Mutating an antibody Fv against a Paenibacillus integrase

The starting design is an antibody Fv set against a mostly helical face of a site-specific integrase from Paenibacillus, possibly one domain of it. All structures and binding outcomes here are computed predictions, and none comes from an assay.

Target: MNYIQGFEAYLRSKDRSENTVSCYIRDVLQFIAWYRGKTEYGLDKWIELDGVEYKKVLQSTNQAILTINRKIASINVFSQWMHQQGYIKEEIHIEAVRNKVVRQYRVVRSRSFCR

Starting design: VH: EVQLQQSGPELVKPGASVKMSCKASGYTFTSYSMHWVKQKPGQGLEWIGYIGTRRGKTKYNEKFKGKATLTSDKSSSTAYMELSSLTSEDSAVYYCARNDTFDYWGQGTLVTVSA VL: DIVMTQSPATLSVTPGDRVSLSCRASQSILANLHWYRQKSHESPRLLIKYADELESGIPSRFSGSGSGSDFTLSINSVEPEDVGVYYCQNSNFDTSTFGSGTKLEIK

Predicted starting complex, target first:
Amino acid sequence: MNYIQGFEAYLRSKDRSENTVSCYIRDVLQFIAWYRGKTEYGLDKWIELDGVEYKKVLQSTNQAILTINRKIASINVFSQWMHQQGYIKEEIHIEAVRNKVVRQYRVVRSRSFCR
Amino acid sequence: EVQLQQSGPELVKPGASVKMSCKASGYTFTSYSMHWVKQKPGQGLEWIGYIGTRRGKTKYNEKFKGKATLTSDKSSSTAYMELSSLTSEDSAVYYCARNDTFDYWGQGTLVTVSA
Amino acid sequence: DIVMTQSPATLSVTPGDRVSLSCRASQSILANLHWYRQKSHESPRLLIKYADELESGIPSRFSGSGSGSDFTLSINSVEPEDVGVYYCQNSNFDTSTFGSGTKLEIK
Repeated sequence: MNYIQGFEAYLRSKDRSENTVSCYIRDVLQFIAWYRGKTEYGLDKWIELDGVEYKKVLQSTNQAILTINRKIASINVFSQWMHQQGYIKEEIHIEAVRNKVVRQYRVVRSRSFCR
Repeated sequence: EVQLQQSGPELVKPGASVKMSCKASGYTFTSYSMHWVKQKPGQGLEWIGYIGTRRGKTKYNEKFKGKATLTSDKSSSTAYMELSSLTSEDSAVYYCARNDTFDYWGQGTLVTVSA
Repeated sequence: DIVMTQSPATLSVTPGDRVSLSCRASQSILANLHWYRQKSHESPRLLIKYADELESGIPSRFSGSGSGSDFTLSINSVEPEDVGVYYCQNSNFDTSTFGSGTKLEIK
């Protein structure tokens, strides 16, 4: 099943900019590659535990928290779309990485920093 | 430190078969697929196929179906490729590479098919 | 099957030059494009994954751009150790295809 082409069409139907679409697609491709390598299953078998484990993988990298949270947001949008299409039984939501040590002026979560 | 250690060079006669190995260390073997790549002397790279190391699921480049057979052994963290019915066209260096991104490569196994 | 076309075939440069290597897919591959460098007598090494993401441990003088069918690898200041053959690769779930390579030489 070619989920990524359908997801791209969905993002474009939502009047998203080209940069935003490209960013979502790059983040989702990375997740799909990880999922295939780990499970050897199709994404129709995607469950909540896989999301939890992918978050741990992202946290083990040397990436900034904002970058990790952007990638998490991309996967959540993809999961929502997969569920809406009936490809998975339940919407998978991955909680963003919290940064409690940053002072209160850091309050607005950007949905994407694709630049 | 991730390492992929391949078996040594092979000098074989036309019509024979050869089986080479790729031993992985420094990571969880069953968490990543293993890919195989051919490179003839002085030429470019050609993808042969992959094996999922957890469940043994394989995918082959159509060109190599019937030529290459991929297997793996979880207990020794080793992937194998067997080439059958060898001809001079099979003389090449053969690499194993980890994951869909080919993020780590073995050192290569030289196969020379000589009458 | 998807054909990956690289140009130029050979690029001769002076250390410090900014260079760009081209990779074109015969049809859209989105961002499913990776770049490798192979030095003489060595295995290939991943440089860029998913068109523009620099692999850990690769110098920041390397960058990638593009999506769809036209992709570029840039080296903003070539160093002597950058000599080698550069390959692009379409990595999709059904098939994987390499370009023919661009040889980078120092004048």

Numbering is sequential along each chain. Binder residues are marked VH or VL, and the rest belong to the target.

CDR-H2 hydrogen-bonds to the target's loop residue E40 through the backbone of VH positions 54 to 57. VH D100 rests on A33 and forms a salt bridge with R36, which VH Y50 and VL F93 also reach. VL L30, N32 and Y50 cover I4, I25, L29 and Q30, while VL D52 and E53 pair with R26 and K71. This design is the first running best.

1. What happens to predicted binding with R to V at position 54 in VH and F to M at position 93 in VL? Result: It likely goes down, and the running best stands. VH V54 keeps the backbone hydrogen bond to E40, and VH T53 adds one. VL M93 still meets R36 but misses I32, so losing the ring's nonpolar coverage may contribute.

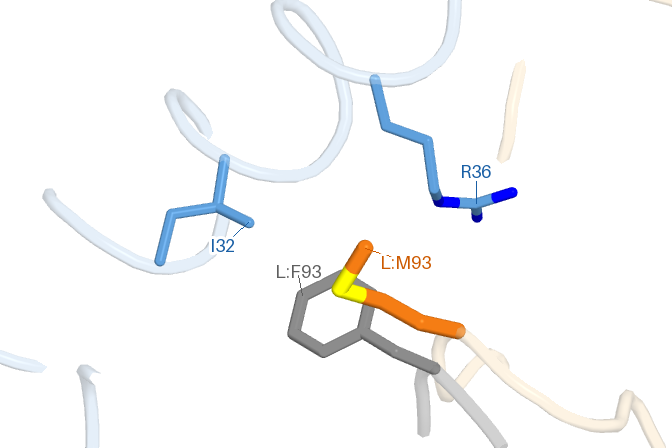
F to M at VL position 93 near target I32 and R36, with the old side chain gray, the new one orange and target residues blue. Throughout, dashed lines are the polar contacts of just the one model drawn; only those that persist from model to model count as bonds in the text.

2. Is a candidate with A to S at position 31 in VL predicted to bind better or worse than the running best? Result: Neither, it is about the same and is not kept. The alanine grazes R26 and L29, the serine only L29, and VL D52 stops lying against R26. The added hydroxyl finds no evident partner.

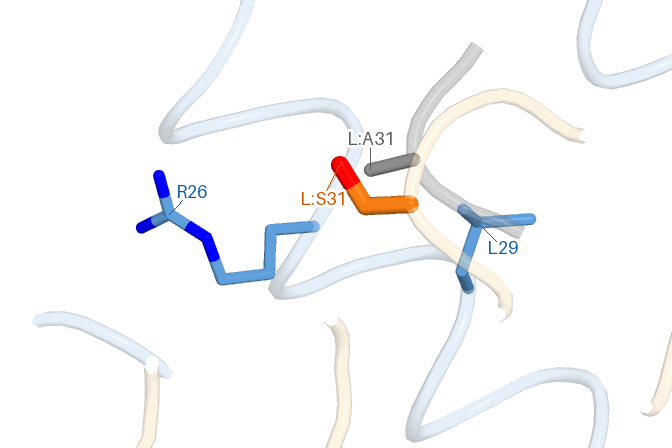
A to S at VL position 31, with target R26 and L29.

3. Is the design a worse binder after Y to R at position 50 in both chains and L to I at position 30 in VL? Result: Yes, it is predicted to bind far worse and is discarded. No reliable complex emerges, so explanations are tentative. The tyrosines served R36 from VH and L29 and Q30 from VL, and VL L30 covered I4 and I25. Arginines may be unwelcome so near the positive R26 and R36.

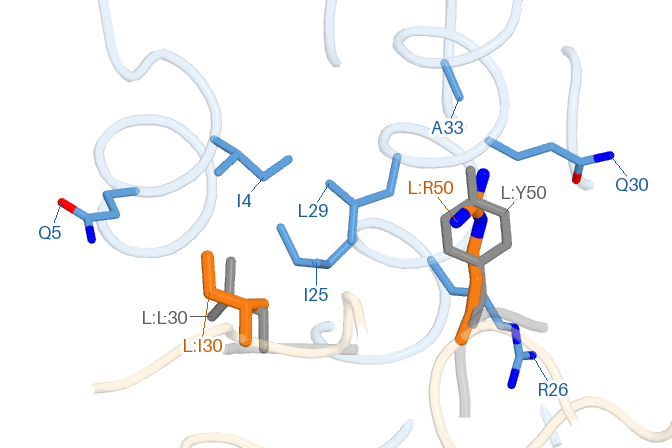
Y to R at VL position 50 and L to I at VL position 30, with target I4, I25, L29 and Q30.

4. What happens with T to R at position 53 and D to E at position 100, both in VH? Result: Predicted binding falls sharply, and neither mutation stays. The placement on the target becomes uncertain. VH T53 only skimmed E40, while VH D100 engaged A33 and R36. Both replacements are longer and might crowd the interface.

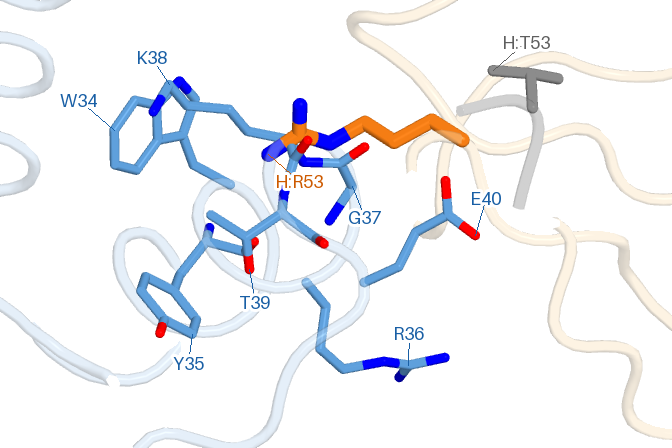
T to R at VH position 53, laid onto the earlier design's pose near target K38, T39 and E40.

5. Does N to A at position 99 in VH, with D to V at position 52 in VL, bind better or worse? Result: Predicted binding is far better, and this becomes the running best. VL V52 still lies against R26 but gives up the salt bridge, and VH D100 loses its bridge to R36. Neither residue at VH 99 holds a lasting target contact. The contacts do not explain the gain. Valine may suit the aliphatic stem of R26, or alanine may settle CDR-H3.

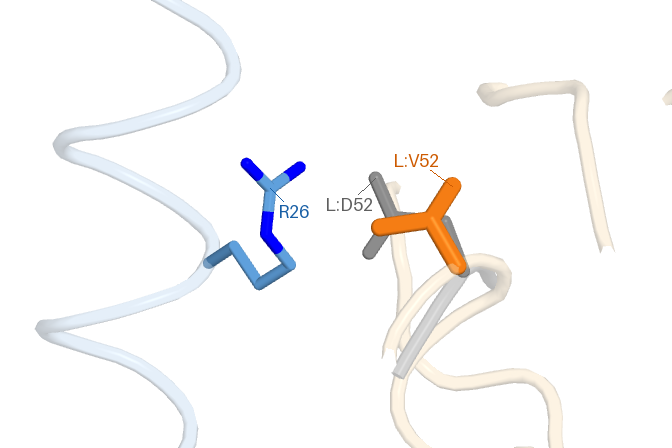
D to V at VL position 52, with target R26.

6. Is binding worse after Y to F at position 32 and D to G at position 100 in VH, plus E to D at position 53 in VL? Result: Yes, the prediction is far worse, and the candidate is dropped. VH F32 gains contact with W34, but VH G100 leaves A33. VL E53 paired with R26 and K71 and hydrogen-bonded to Q30, whereas VL D53 hardly reaches R26. Aspartate keeps the charge but seems too short, and glycine may also loosen CDR-H3.

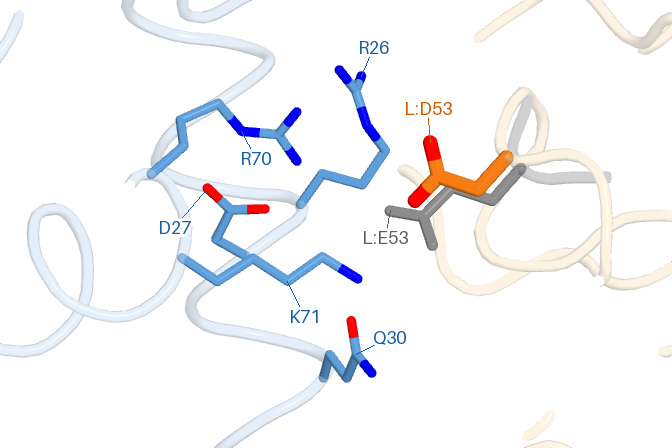
E to D at VL position 53, with target R26, Q30 and K71.

7. What happens with K to T at position 57 in VH? Result: Binding likely goes up, making this the running best. Like the lysine, VH T57 rests on E40 and bonds to it through the backbone, and it adds a further hydrogen bond to that residue. The mutation acts alone, and this extra bond is a plausible cause.

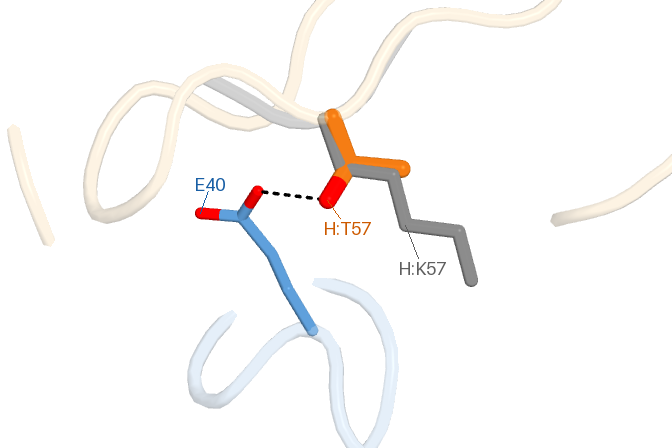
K to T at VH position 57, with target E40.

8. Would S to N at position 31 in VH, with L to Y at position 30 and T to S at position 95 in VL, bind better or worse? Result: Better, as predicted, and all three carry forward. VL L30 covered I4 and L29. The tyrosine spans I4, I25 and E8 and hydrogen-bonds to E8, suiting a nonpolar patch with an acidic edge. VH N31 settles on K38, which the serine only brushed, and VH R54 joins it. VL 95 stays off the target. The credit cannot be divided among them.

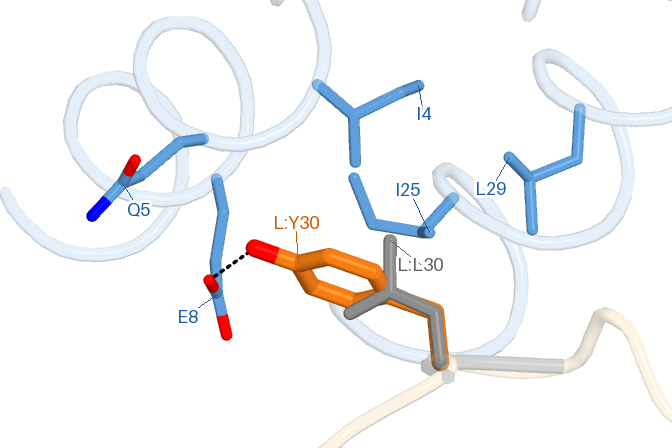
L to Y at VL position 30, with target I4, E8, I25 and L29.

9. Is binding worse after N to S at position 32, Y to L at position 50 and D to S at position 94, all in VL? Result: Yes, it is expected to be worse, so none is kept. VL L50 retains R26 and Q30 but loses L29, which VL S32 now scarcely reaches. VL S94 forfeits the aspartate's salt bridge to R36. New contacts from VL F93 and E53 apparently fail to compensate.

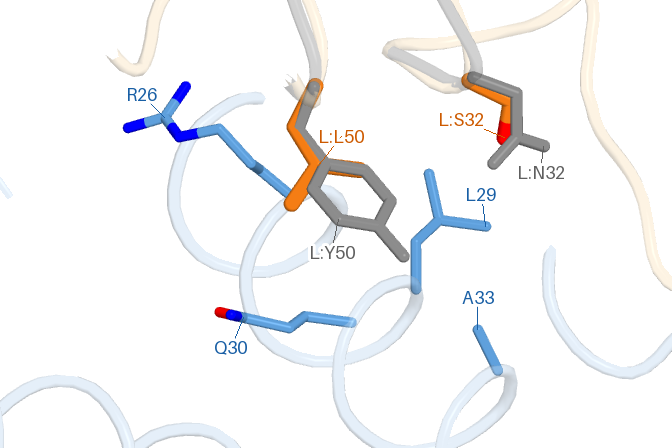
Y to L at VL position 50 and N to S at VL position 32, with target R26, L29 and Q30.

10. What happens with N to D at position 31 and R to K at position 55 in VH, plus F to Q at position 93 in VL? Result: Binding likely stays put, as does the running best. VH D31 gains a salt bridge with K38, while VH K55 loses the arginine's hydrogen bond to Y41. VL Q93 trades contact with G37 for a hydrogen bond to R36. These effects may cancel, or each may be small.

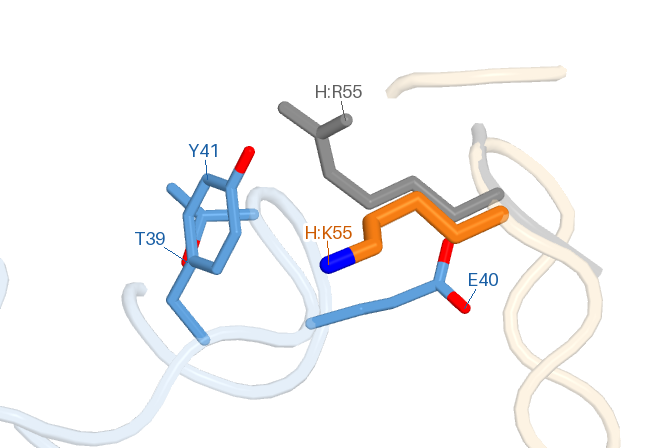
R to K at VH position 55, with target T39, E40 and Y41.

11. Does Y to F at position 32 in VH bind better or worse on its own? Result: Neither, the prediction is about the same, and the tyrosine stays. Both rings merely graze G37, so the hydroxyl seems dispensable. This suggests that candidate 6 suffered mainly from its other mutations.

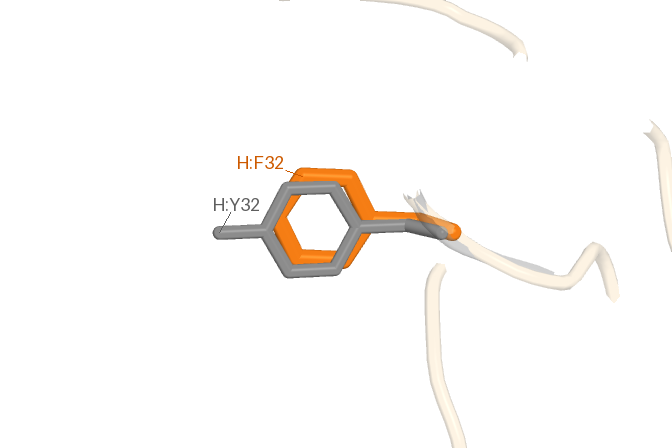
Y to F at VH position 32, with no target residue close enough to draw.

12. Is binding worse after Y to H at position 32 in VH and Y to N at position 50 in VL? Result: Yes, computed binding is far worse, and both are rejected. VH H32 remains marginal, near G37. VL N50 keeps R26 but loses L29 and Q30, and VL N32 also leaves L29. The likelier cause is that a small amide cannot cover this helix as the ring does.

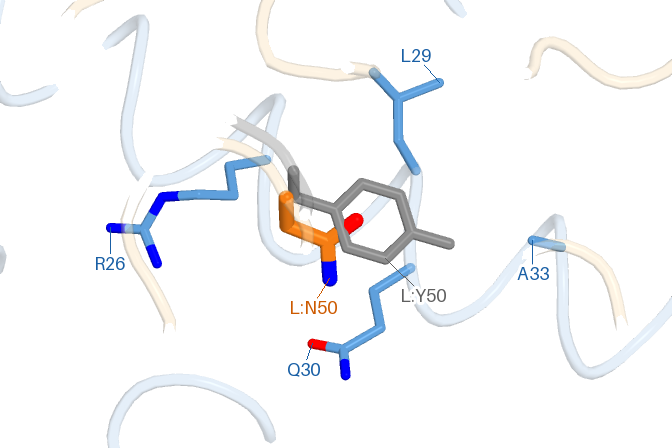
Y to N at VL position 50, with target R26, L29 and Q30.

13. What happens with T to R at position 57 in VH? Result: Binding likely holds level, and the threonine is retained. VH R57 keeps the packing and backbone bond at E40, and its additional hydrogen bond goes to the E40 backbone. Threonine and arginine both supply a bond that lysine lacked, which may matter more than size or charge.

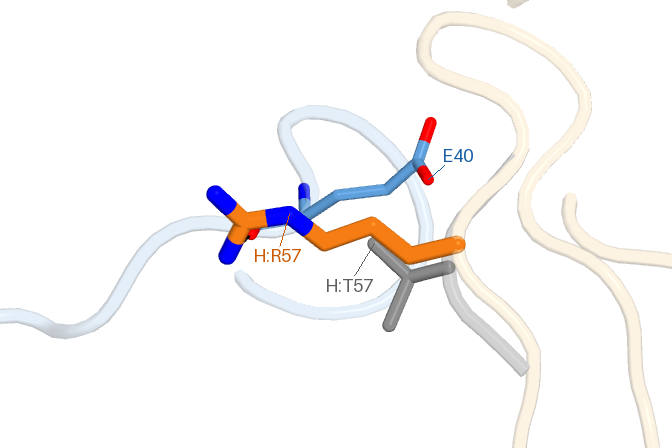
T to R at VH position 57, with target E40.

14. Does R to L at position 54 in VH, with Y to Q at position 50 and S to R at position 56 in VL, bind better or worse? Result: Worse, as modelled, so the running best stands. VH L54 keeps the backbone bond to E40 but loses the arginine's packing and hydrogen bond at K38. VL Q50 abandons L29 and Q30, and VL R56 loses the serine's faint touch on N62. The lost contacts seem to outweigh relief from the like charges of VH R54 and K38.

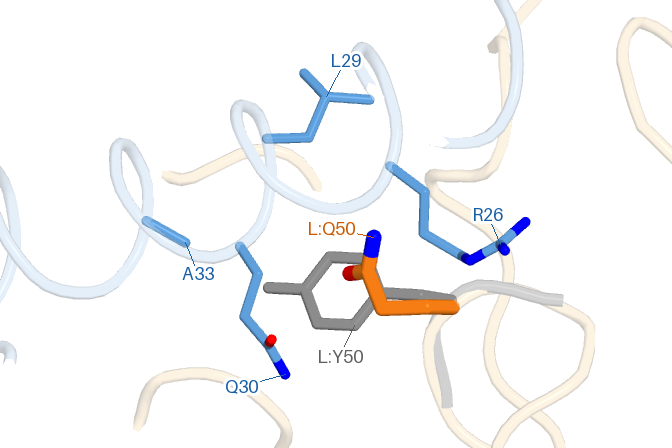
Y to Q at VL position 50, with target R26, L29 and Q30.

15. Is binding worse after D to V at position 100 in VH, with Y to N at position 30 and Y to H at position 50 in VL? Result: Yes, it is predicted to be far worse, and the candidate is set aside. No dependable binding arrangement is found. Shrinking both tyrosines plausibly uncovers I4, I25 and L29, while the branched valine may fit poorly against A33.

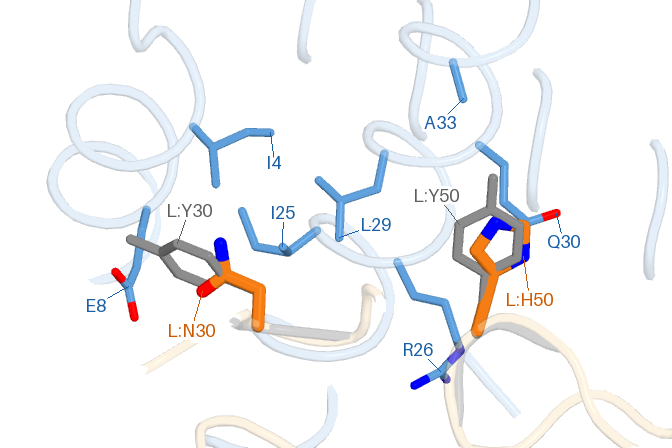
Y to N at VL position 30 and Y to H at VL position 50, laid onto the earlier design's pose near target I4, E8, I25 and L29.

The overall best is candidate 8, predicted to bind far better than the start, with a confidently modelled interface. It carries the new VH N31, T57 and A99 and VL Y30, V52 and S95.

Final design: VH: EVQLQQSGPELVKPGASVKMSCKASGYTFTNYSMHWVKQKPGQGLEWIGYIGTRRGTTKYNEKFKGKATLTSDKSSSTAYMELSSLTSEDSAVYYCARADTFDYWGQGTLVTVSA VL: DIVMTQSPATLSVTPGDRVSLSCRASQSIYANLHWYRQKSHESPRLLIKYAVELESGIPSRFSGSGSGSDFTLSINSVEPEDVGVYYCQNSNFDSSTFGSGTKLEIK

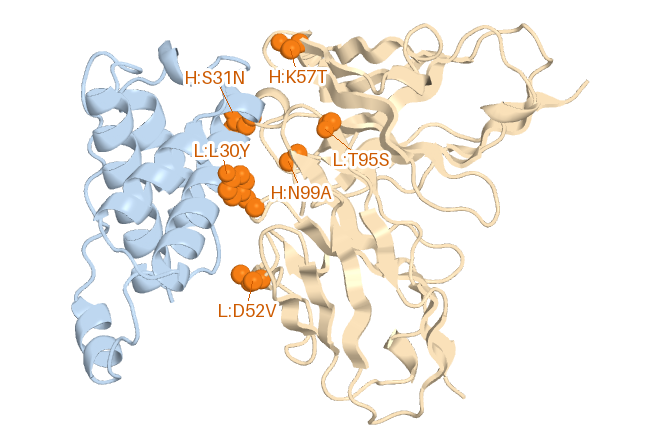
The whole final complex, with the target pale blue, the binder pale orange and side chains that differ from the start as orange spheres.

Against this target, the predictions favor broad aromatic side chains on the helices: tyrosine at VL 30 over I4, I25 and E8, and at VL 50 over R26, L29 and Q30. They favor valine at VL 52 against R26, a glutamate at VL 53 long enough to reach Q30 and K71, and VL F93 and D94 beside R36. At the target's loop they favor the CDR-H2 backbone bonded to E40, threonine or arginine at VH 57, and VH R54 and N31 against K38.

They argue against replacing VL Y50 or VH D100, shortening VL E53, or adding arginines at VH 50 and 53, although each was tried only alongside other mutations. Salt bridges alone are a poor guide, since a large predicted gain comes while some are lost.